The target is the minor tail protein of an unclassified Caudoviricetes phage, or possibly one domain of it: MTRTTIVDVRRVFTERYVSQLQTLGYPTDGLSLERTESRAFIVVDDNDDRRPGPGVVGNGMEAGMIGGTAAEAYETLVTIAKTLEFAGGWMVQNAERVLR

The starting binder is a nanobody (VHH): QVQLQESGGGLVQPGGSLRLSCAASGGTIGIGLMSWVRQAPGEGREWVSSIIGKDSKTFYADSVKGRFTIARDNVKNTLYLLMDSLKSDDTAVYYCAKLQLDLSFRLVVHWGQGTQVTVSS

Structure prediction before any mutation:
């Protein structure tokens, strides 16, 4: 059995979360995956004011928290990424109707 | 804010070719869904072609498949439509459009000003 690692979290952040936001046209230059003093994972967007990344619910002590463990953070990012992938697929399938 | 400006339209004979350009400023064409849309006189808008994603996945309306090619140059921040084997039915104003989703999952469309293509003998 393999445990979810920090490397896994960084991979899903880069290859799915950020990548899908880019596909949808979101500016990603300010996005980052960070760790708190308590070693929790957060995703923040720092383009203008520091704020939670798109799709992240900013509850708790640190805005942008996605999980206290690598496993929790991974599952949060996968869940958000699936929602973004659905939105991207819908946009392509409906381009003719939207662009009228 | 993204601004899109088309160019390259003109008068061409049937069977001819044109390359349309869409120069973007205030945002990149390398992300989001980039599209070409045309409008003939007295008609509604007709989607022509789109390109999306880092792998440049392309899509075409049936009416232009095999004749038109969409491409982009991320260095010049410019979208292209290469039109071959032009027919009188291709006569229209051609618009560049960028589609993106906002944080509320609403589609936002940025339109260019359009460039006229006229195909006549």
């Amino acid at each position: 059995m393999t445990r979810t690692t920090i490397v896994d979290v960084r991979r899903v952040f880069t290859e799915r979360y950020v990548s899908q936001l880019q596909t949808l046209g979101y500016p990603t230059d300010g996005l980052s995956l960070e760790r708190t003093e308590s070693r929790a994972f957060i995703v923040v967007d720092d383009n203008d004011d520091r704020r939670p990344g798109p799709g992240v619910v900013g509850n708790g002590m640190e805005a942008g928290m996605i999980g206290g463990t690598a496993a929790e953070a991974y599952e949060t990012l996968v869940t958000i990424a699936k929602t973004l992938e659905f939105a991207g697929g819908w946009m392509v399938q409906n381009a003719e109707r939207v662009l009228r | 804010q993204v601004q899109l400006q088309e160019s390259g339209g003109g008068l061409v004979q049937p069977g001819g070719s044109l390359r349309l350009s869409c120069a973007a400023s205030g945002g990149t064409i390398g992300i989001g869904l980039m599209s070409w849309v045309r409008q003939a006189p007295g008609e509604g808008r007709e989607w022509v072609s789109s390109i999306i994603g880092k792998d440049s996945k392309t899509f075409y309306a049936d009416s232009v498949k095999g004749r038109f090619t969409i491409a982009r140059d991320n260095v010049k921040n410019t979208l292209y439509l290469l039109m071959d084997s032009l027919k009188s039915d291709d006569t229209a104003v051609y618009y560049c459009a960028k589609l993106q989703l906002d944080l509320s999952f609403r589609l936002v469309v940025h339109w260019g000003q359009g460039t006229q293509v006229t195909v006549s003998s």

The site is largely helical. One side comprises target residues S19 to P27, where a helix gives way to a loop, and the other is a mostly hydrophobic surface between T83 and R100. Binder G32 in CDR1 makes backbone hydrogen bonds with target Q22 and T23, as binder L101 in CDR3 does with target L24. Hydrophobic side chains from the nanobody's loops and framework cover target M91, V92, V98 and L99.

Residues are numbered sequentially along each chain, not by an antibody scheme, and all mutations are in the binder. The structures and binding effects are model predictions, so experiments might show something different.

## Candidate 1: K54→P

K54→P in CDR2 ranks higher than the starting design and becomes the current lead. The lysine only grazes target S19 and Q22, whereas proline rests against Q22. Binder G32 loses its hydrogen bond to target T23, but closer packing and a stiffer loop may outweigh that cost.

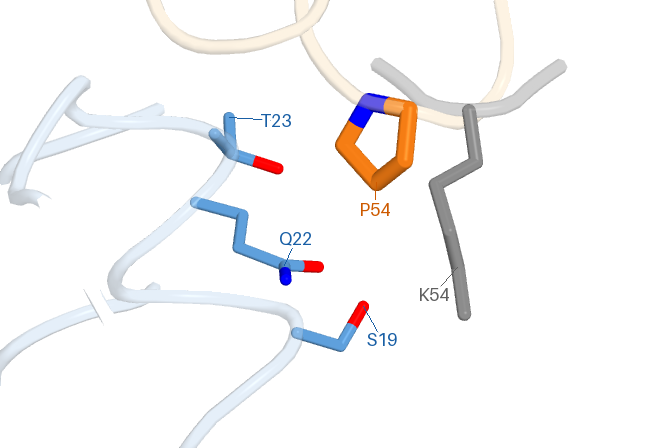
K54→P beside target S19, Q22 and T23, with the old side chain gray, the new one orange and target residues blue. In every panel, a dashed line is a polar contact in that particular model; only those that persist from model to model count as bonds in the text.

## Candidate 2: I29→V

The CDR1 mutation I29→V is expected to help and is carried forward. Neither residue makes lasting contact with the target, and binder V37 loses its contact with target L99. The contacts do not explain the gain.

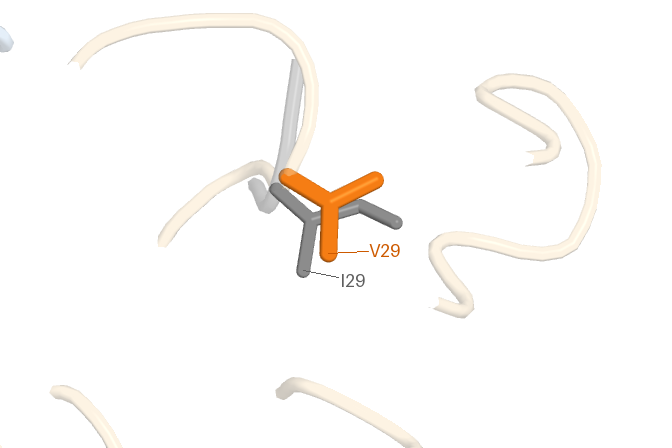
I29→V, with no target residue near enough to be drawn.

## Candidate 3: I31→L/Q100→R

I31→L/Q100→R scores above the current lead, and both mutations are kept. Like isoleucine, binder L31 touches target Q22 and G25, but it also reaches Y26 and P27. In CDR3, glutamine's hydrogen bond to the target G25 backbone is lost, and arginine merely brushes the surface. Other contacts shift, with binder V37 regaining target L99 and binder P54 moving from target Q22 to S19. Leucine's broader coverage of the loop is a plausible cause, although the pair cannot be separated.

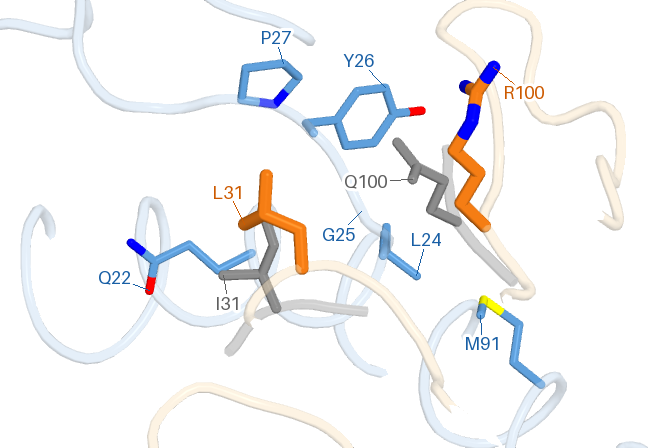
I31→L/Q100→R with target Q22, L24, G25, Y26, P27 and M91.

## Candidate 4: V109→W

With V109→W, the design ranks far lower, and the current lead stands. The CDR3 valine lightly touches target V98 and L99, while the tryptophan variant has no reliably predicted binding arrangement. Light contact need not mean spare room, and the indole ring may simply be too large.

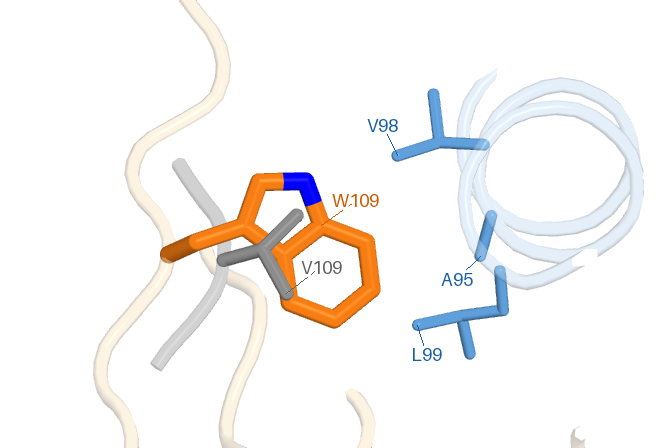
V109→W near target A95, V98 and L99.

## Candidate 5: G32→N/D102→F

G32→N/D102→F is greatly inferior by the score and is dropped. In the current lead, binder G32 hydrogen-bonds to the backbone of target Q22, and binder D102 just reaches target Y26. The variant cannot be placed on the target with confidence. Either adding a side chain at 32 or exchanging a small acid for an aromatic ring at 102 could be responsible.

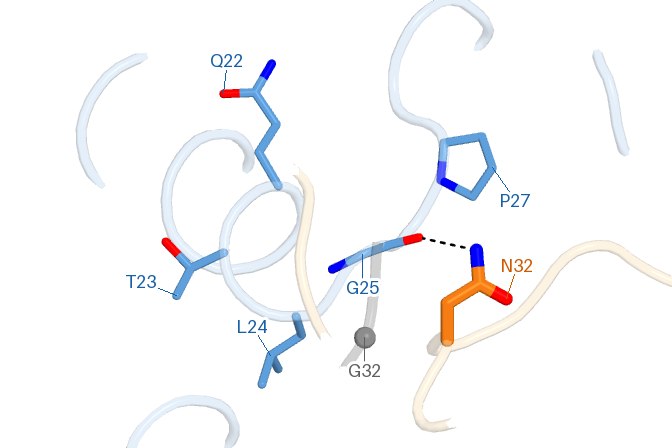
G32→N among target Q22, T23, L24, G25 and P27.

## Candidate 6: G32→S

G32→S alone scores far below the current lead and is discarded. Again no dependable complex emerges, so even a small side chain at this position is enough to disrupt the prediction. Glycine probably allows the close approach, or the backbone angles, needed for the hydrogen bond with target Q22. The same explanation would cover asparagine.

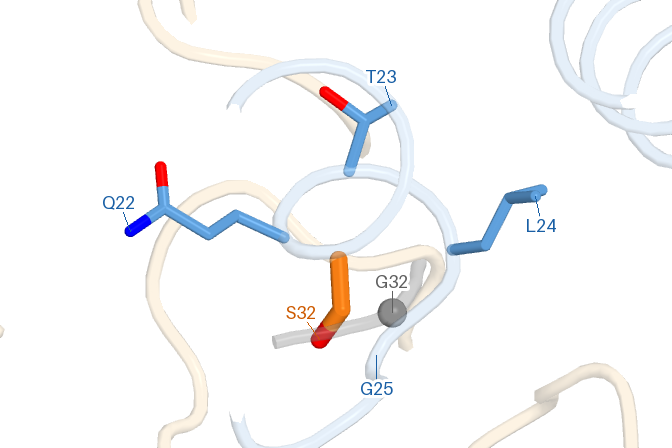
G32→S beside target Q22, T23, L24 and G25.

## Candidate 7: L99→I

L99→I in CDR3 is expected to hurt considerably, so leucine stays. Isoleucine retains the contact with target M91 and adds one with target L99, but binder L33 loses target V92 and A95. The two side chains have the same size and differ in where they branch. Branching next to the backbone may disturb nearby packing, although the contacts alone hardly account for so large a fall.

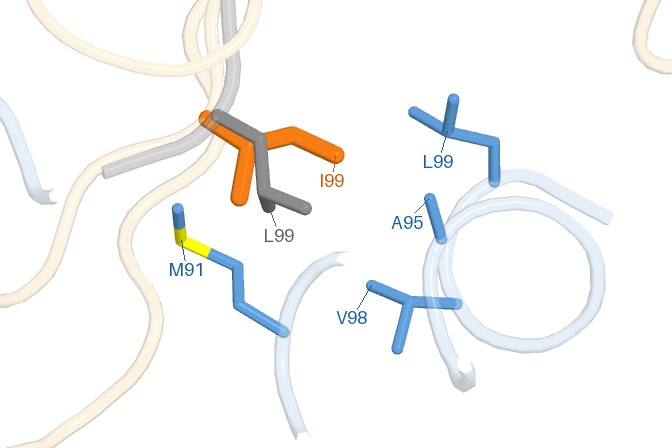
Binder L99→I with target M91, A95, V98 and L99.

## Candidate 8: I52→V/G53→S

The CDR2 pair I52→V/G53→S is superior by the score and becomes the current lead. Valine keeps isoleucine's contact with target V92 but gives up T23. Serine forms a backbone hydrogen bond to that threonine, which glycine had scarcely touched. Binder P54, F105 and V109 also gain contacts with target Q22, T83 and L99, respectively. A shorter residue at 52 may let its neighbor settle against the helix, but neither mutation can be credited alone.

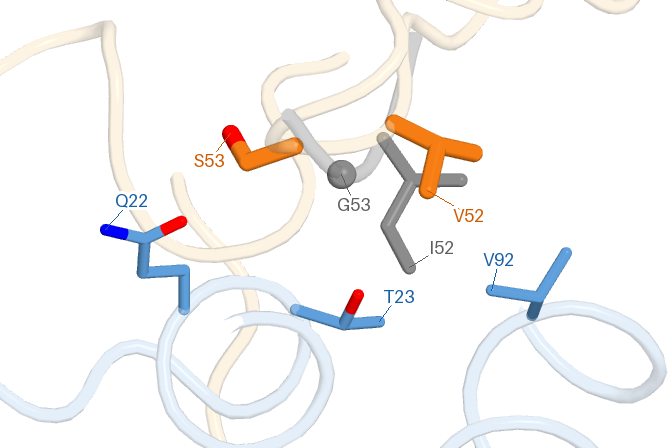
I52→V/G53→S near target Q22, T23 and V92.

## Candidate 9: V52→I/L99→K

V52→I/L99→K ranks far lower than the current lead and is not retained. Before mutation, binder V52 contacts target V92, and binder L99 lies against target M91, A95 and V98. Afterward, the complex is too uncertain to interpret. Placing a charged lysine on this nonpolar patch is the likelier problem, though isoleucine at 52 may contribute.

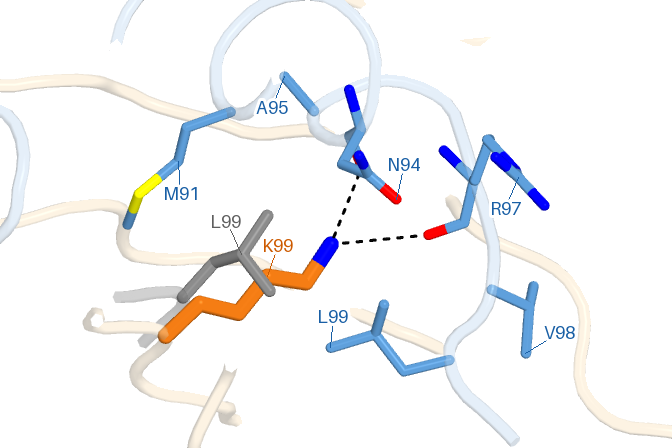
Binder L99→K with target M91, N94, A95, R97, V98 and L99.

## Candidate 10: L31→I/V52→L

Combining L31→I/V52→L gives a design far inferior by the score, and neither mutation is kept. Isoleucine at 31 no longer reaches target Y26 and P27. Leucine at 52 touches target T23 as well as V92, while binder S53 loses its hydrogen bond to that threonine. Two features acquired in earlier leads thus disappear together, and new CDR3 contacts with target G25, P54 and W90 apparently fail to compensate.

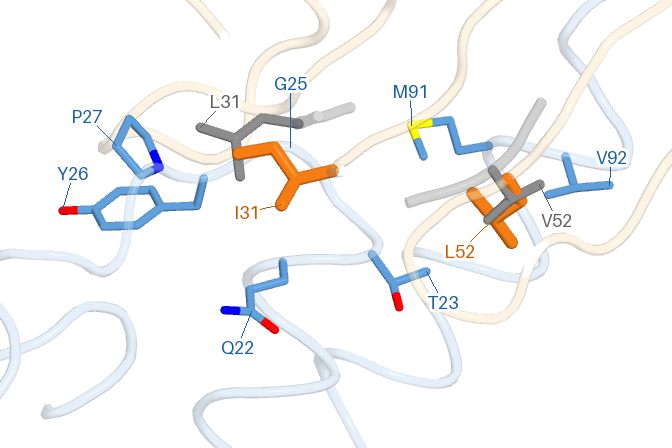
L31→I/V52→L with target Q22, T23, G25, Y26, P27, M91 and V92.

## Candidate 11: L107→P

L107→P in CDR3 scores above the current lead and replaces it. Leucine lies against target M91 and V98, whereas proline meets W90. Binder L33 and V52 both lose contact with target V92, so the gain does not seem to come from more extensive packing. Proline rings often sit well against aromatic side chains, and this one may also steady the loop.

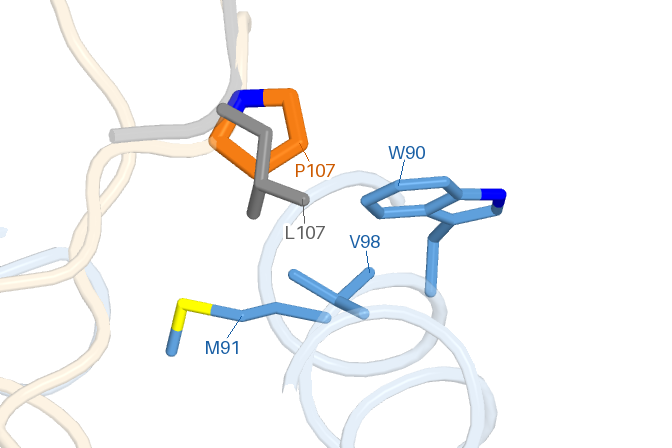
L107→P beside target W90, M91 and V98.

## Candidate 12: P54→K/L99→A

P54→K/L99→A is expected to hurt severely, leaving the current lead in place. Proline's packing against target S19 and Q22 gives way to glancing lysine contacts. Alanine only skims the patch of target M91, A95 and V98 that leucine covers. Binder S53 also switches its hydrogen bond from target T23 to Q22, and binder R45 loses target R100. Looser packing at both mutated positions probably contributes.

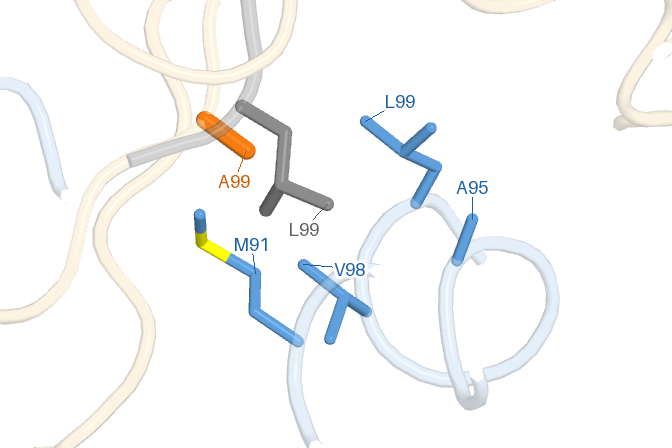
Binder L99→A near target M91, A95, V98 and L99.

## Candidate 13: V109→F

The V109→F variant scores far below the current lead and is set aside. Valine now sits against target L99, but phenylalanine yields no trustworthy placement of the binder. Together with the tryptophan result, this suggests that position 109 lacks room for an aromatic ring.

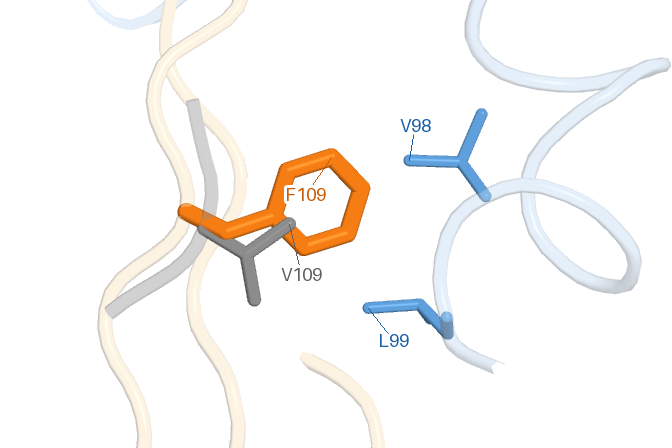
V109→F laid onto the earlier design's pose, beside target V98 and L99.

## Candidate 14: L103→M

L103→M ranks about level with the current lead, which is retained. Methionine preserves leucine's contact with target Y26 and extends to target P54, while binder L101 picks up target W90. Either flexible hydrophobic residue appears adequate here, and the extra contacts bring no clear predicted benefit.

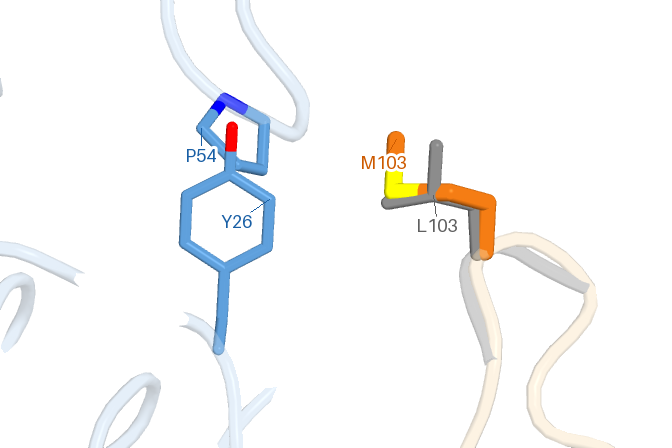
L103→M with target Y26 and P54.

## Candidate 15: P54→K

On its own, P54→K ranks lower than the current lead, so proline remains. Lysine keeps contact with target S19 and hydrogen-bonds to Q20, but gives up the packing against Q22. Binder S53 again trades its bond to target T23 for one to the Q22 backbone, suggesting that proline helps position its neighbor. The penalty is smaller than for P54→K/L99→A on the same lead, which implies that alanine at binder position 99 carries a cost of its own.

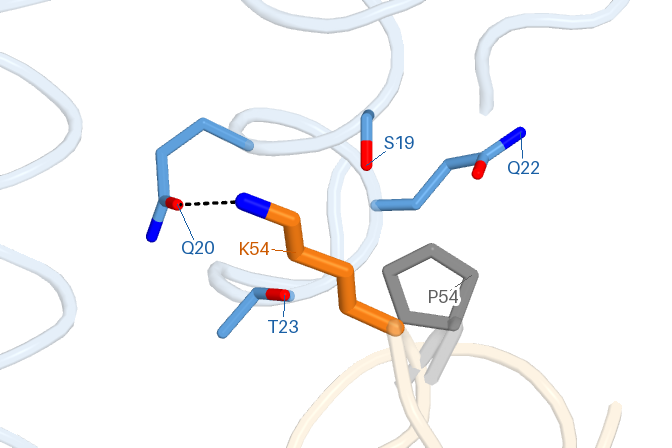
Binder P54→K beside target S19, Q20, Q22 and T23.

## Candidate 16: T28→S/R100→T

T28→S/R100→T is roughly equivalent by the score and is not adopted. Neither residue at binder position 28 engages the target consistently. Threonine at 100 rests against target L24 and G25, which arginine only brushes, and binder V52, L101 and F105 gain contacts with target V92, W90 and L24, respectively. Unless their effects cancel, both substitutions seem to matter little.

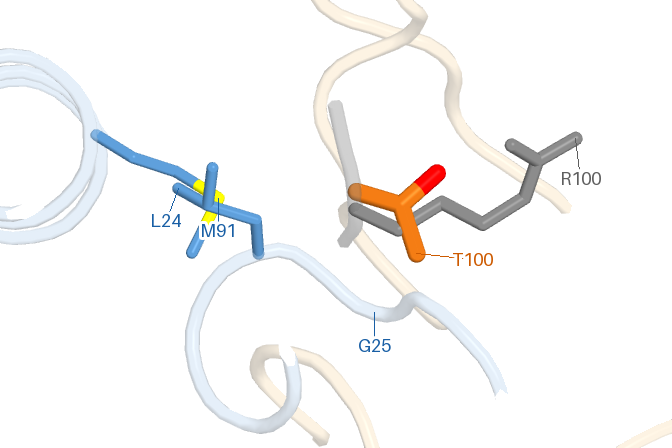
Binder R100→T near target L24, G25 and M91.

## The final design

The best design overall is candidate 11: QVQLQESGGGLVQPGGSLRLSCAASGGTVGLGLMSWVRQAPGEGREWVSSIVSPDSKTFYADSVKGRFTIARDNVKNTLYLLMDSLKSDDTAVYYCAKLRLDLSFRPVVHWGQGTQVTVSS

It carries I29→V/I31→L/I52→V/G53→S/K54→P/Q100→R/L107→P, ranks far higher than the starting nanobody, and has a confidently predicted interface.

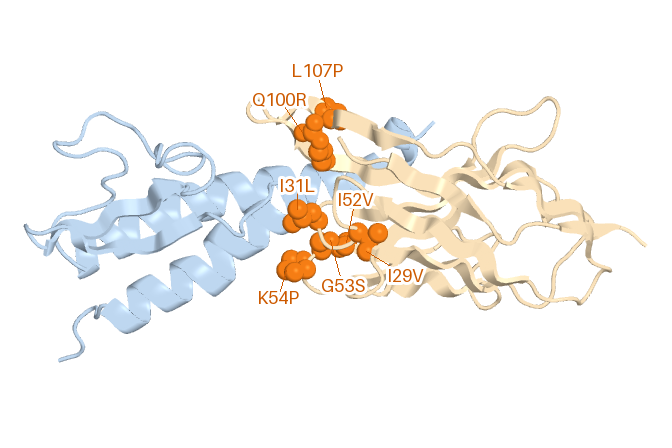
The whole final complex, with the target pale blue, the binder pale orange and side chains that differ from the start as orange spheres.

Along target S19 to P27, the predictions favor a close fit secured by backbone hydrogen bonds, from binder G32 to target Q22, binder S53 to target T23, and binder L101 to target L24. Glycine is preferred at binder position 32, and proline at 54 against target S19 and Q22. Leucine at 31, which reaches target Y26 and P27, and the compact binder pair V52 and S53 are also favored, though their support comes from paired mutations.

Across target T83 to R100, the predictions favor nonpolar side chains of matching shape. Binder L99 covers target M91, A95 and V98, binder P107 meets target W90, and the small binder V109 fits against target L99. Binder L101 and F105 flank target A87, while framework V37, R45, W47, F59 and W111 complete the interface, although none of these is tested by mutation.

The changes to avoid, by these predictions, are a side chain at binder position 32, lysine at 54, an aromatic ring at 109, and a β-branched, much smaller or probably charged residue at 99. Binder positions 28, 100 and 103 appear more tolerant, but added contacts there do not necessarily improve predicted binding.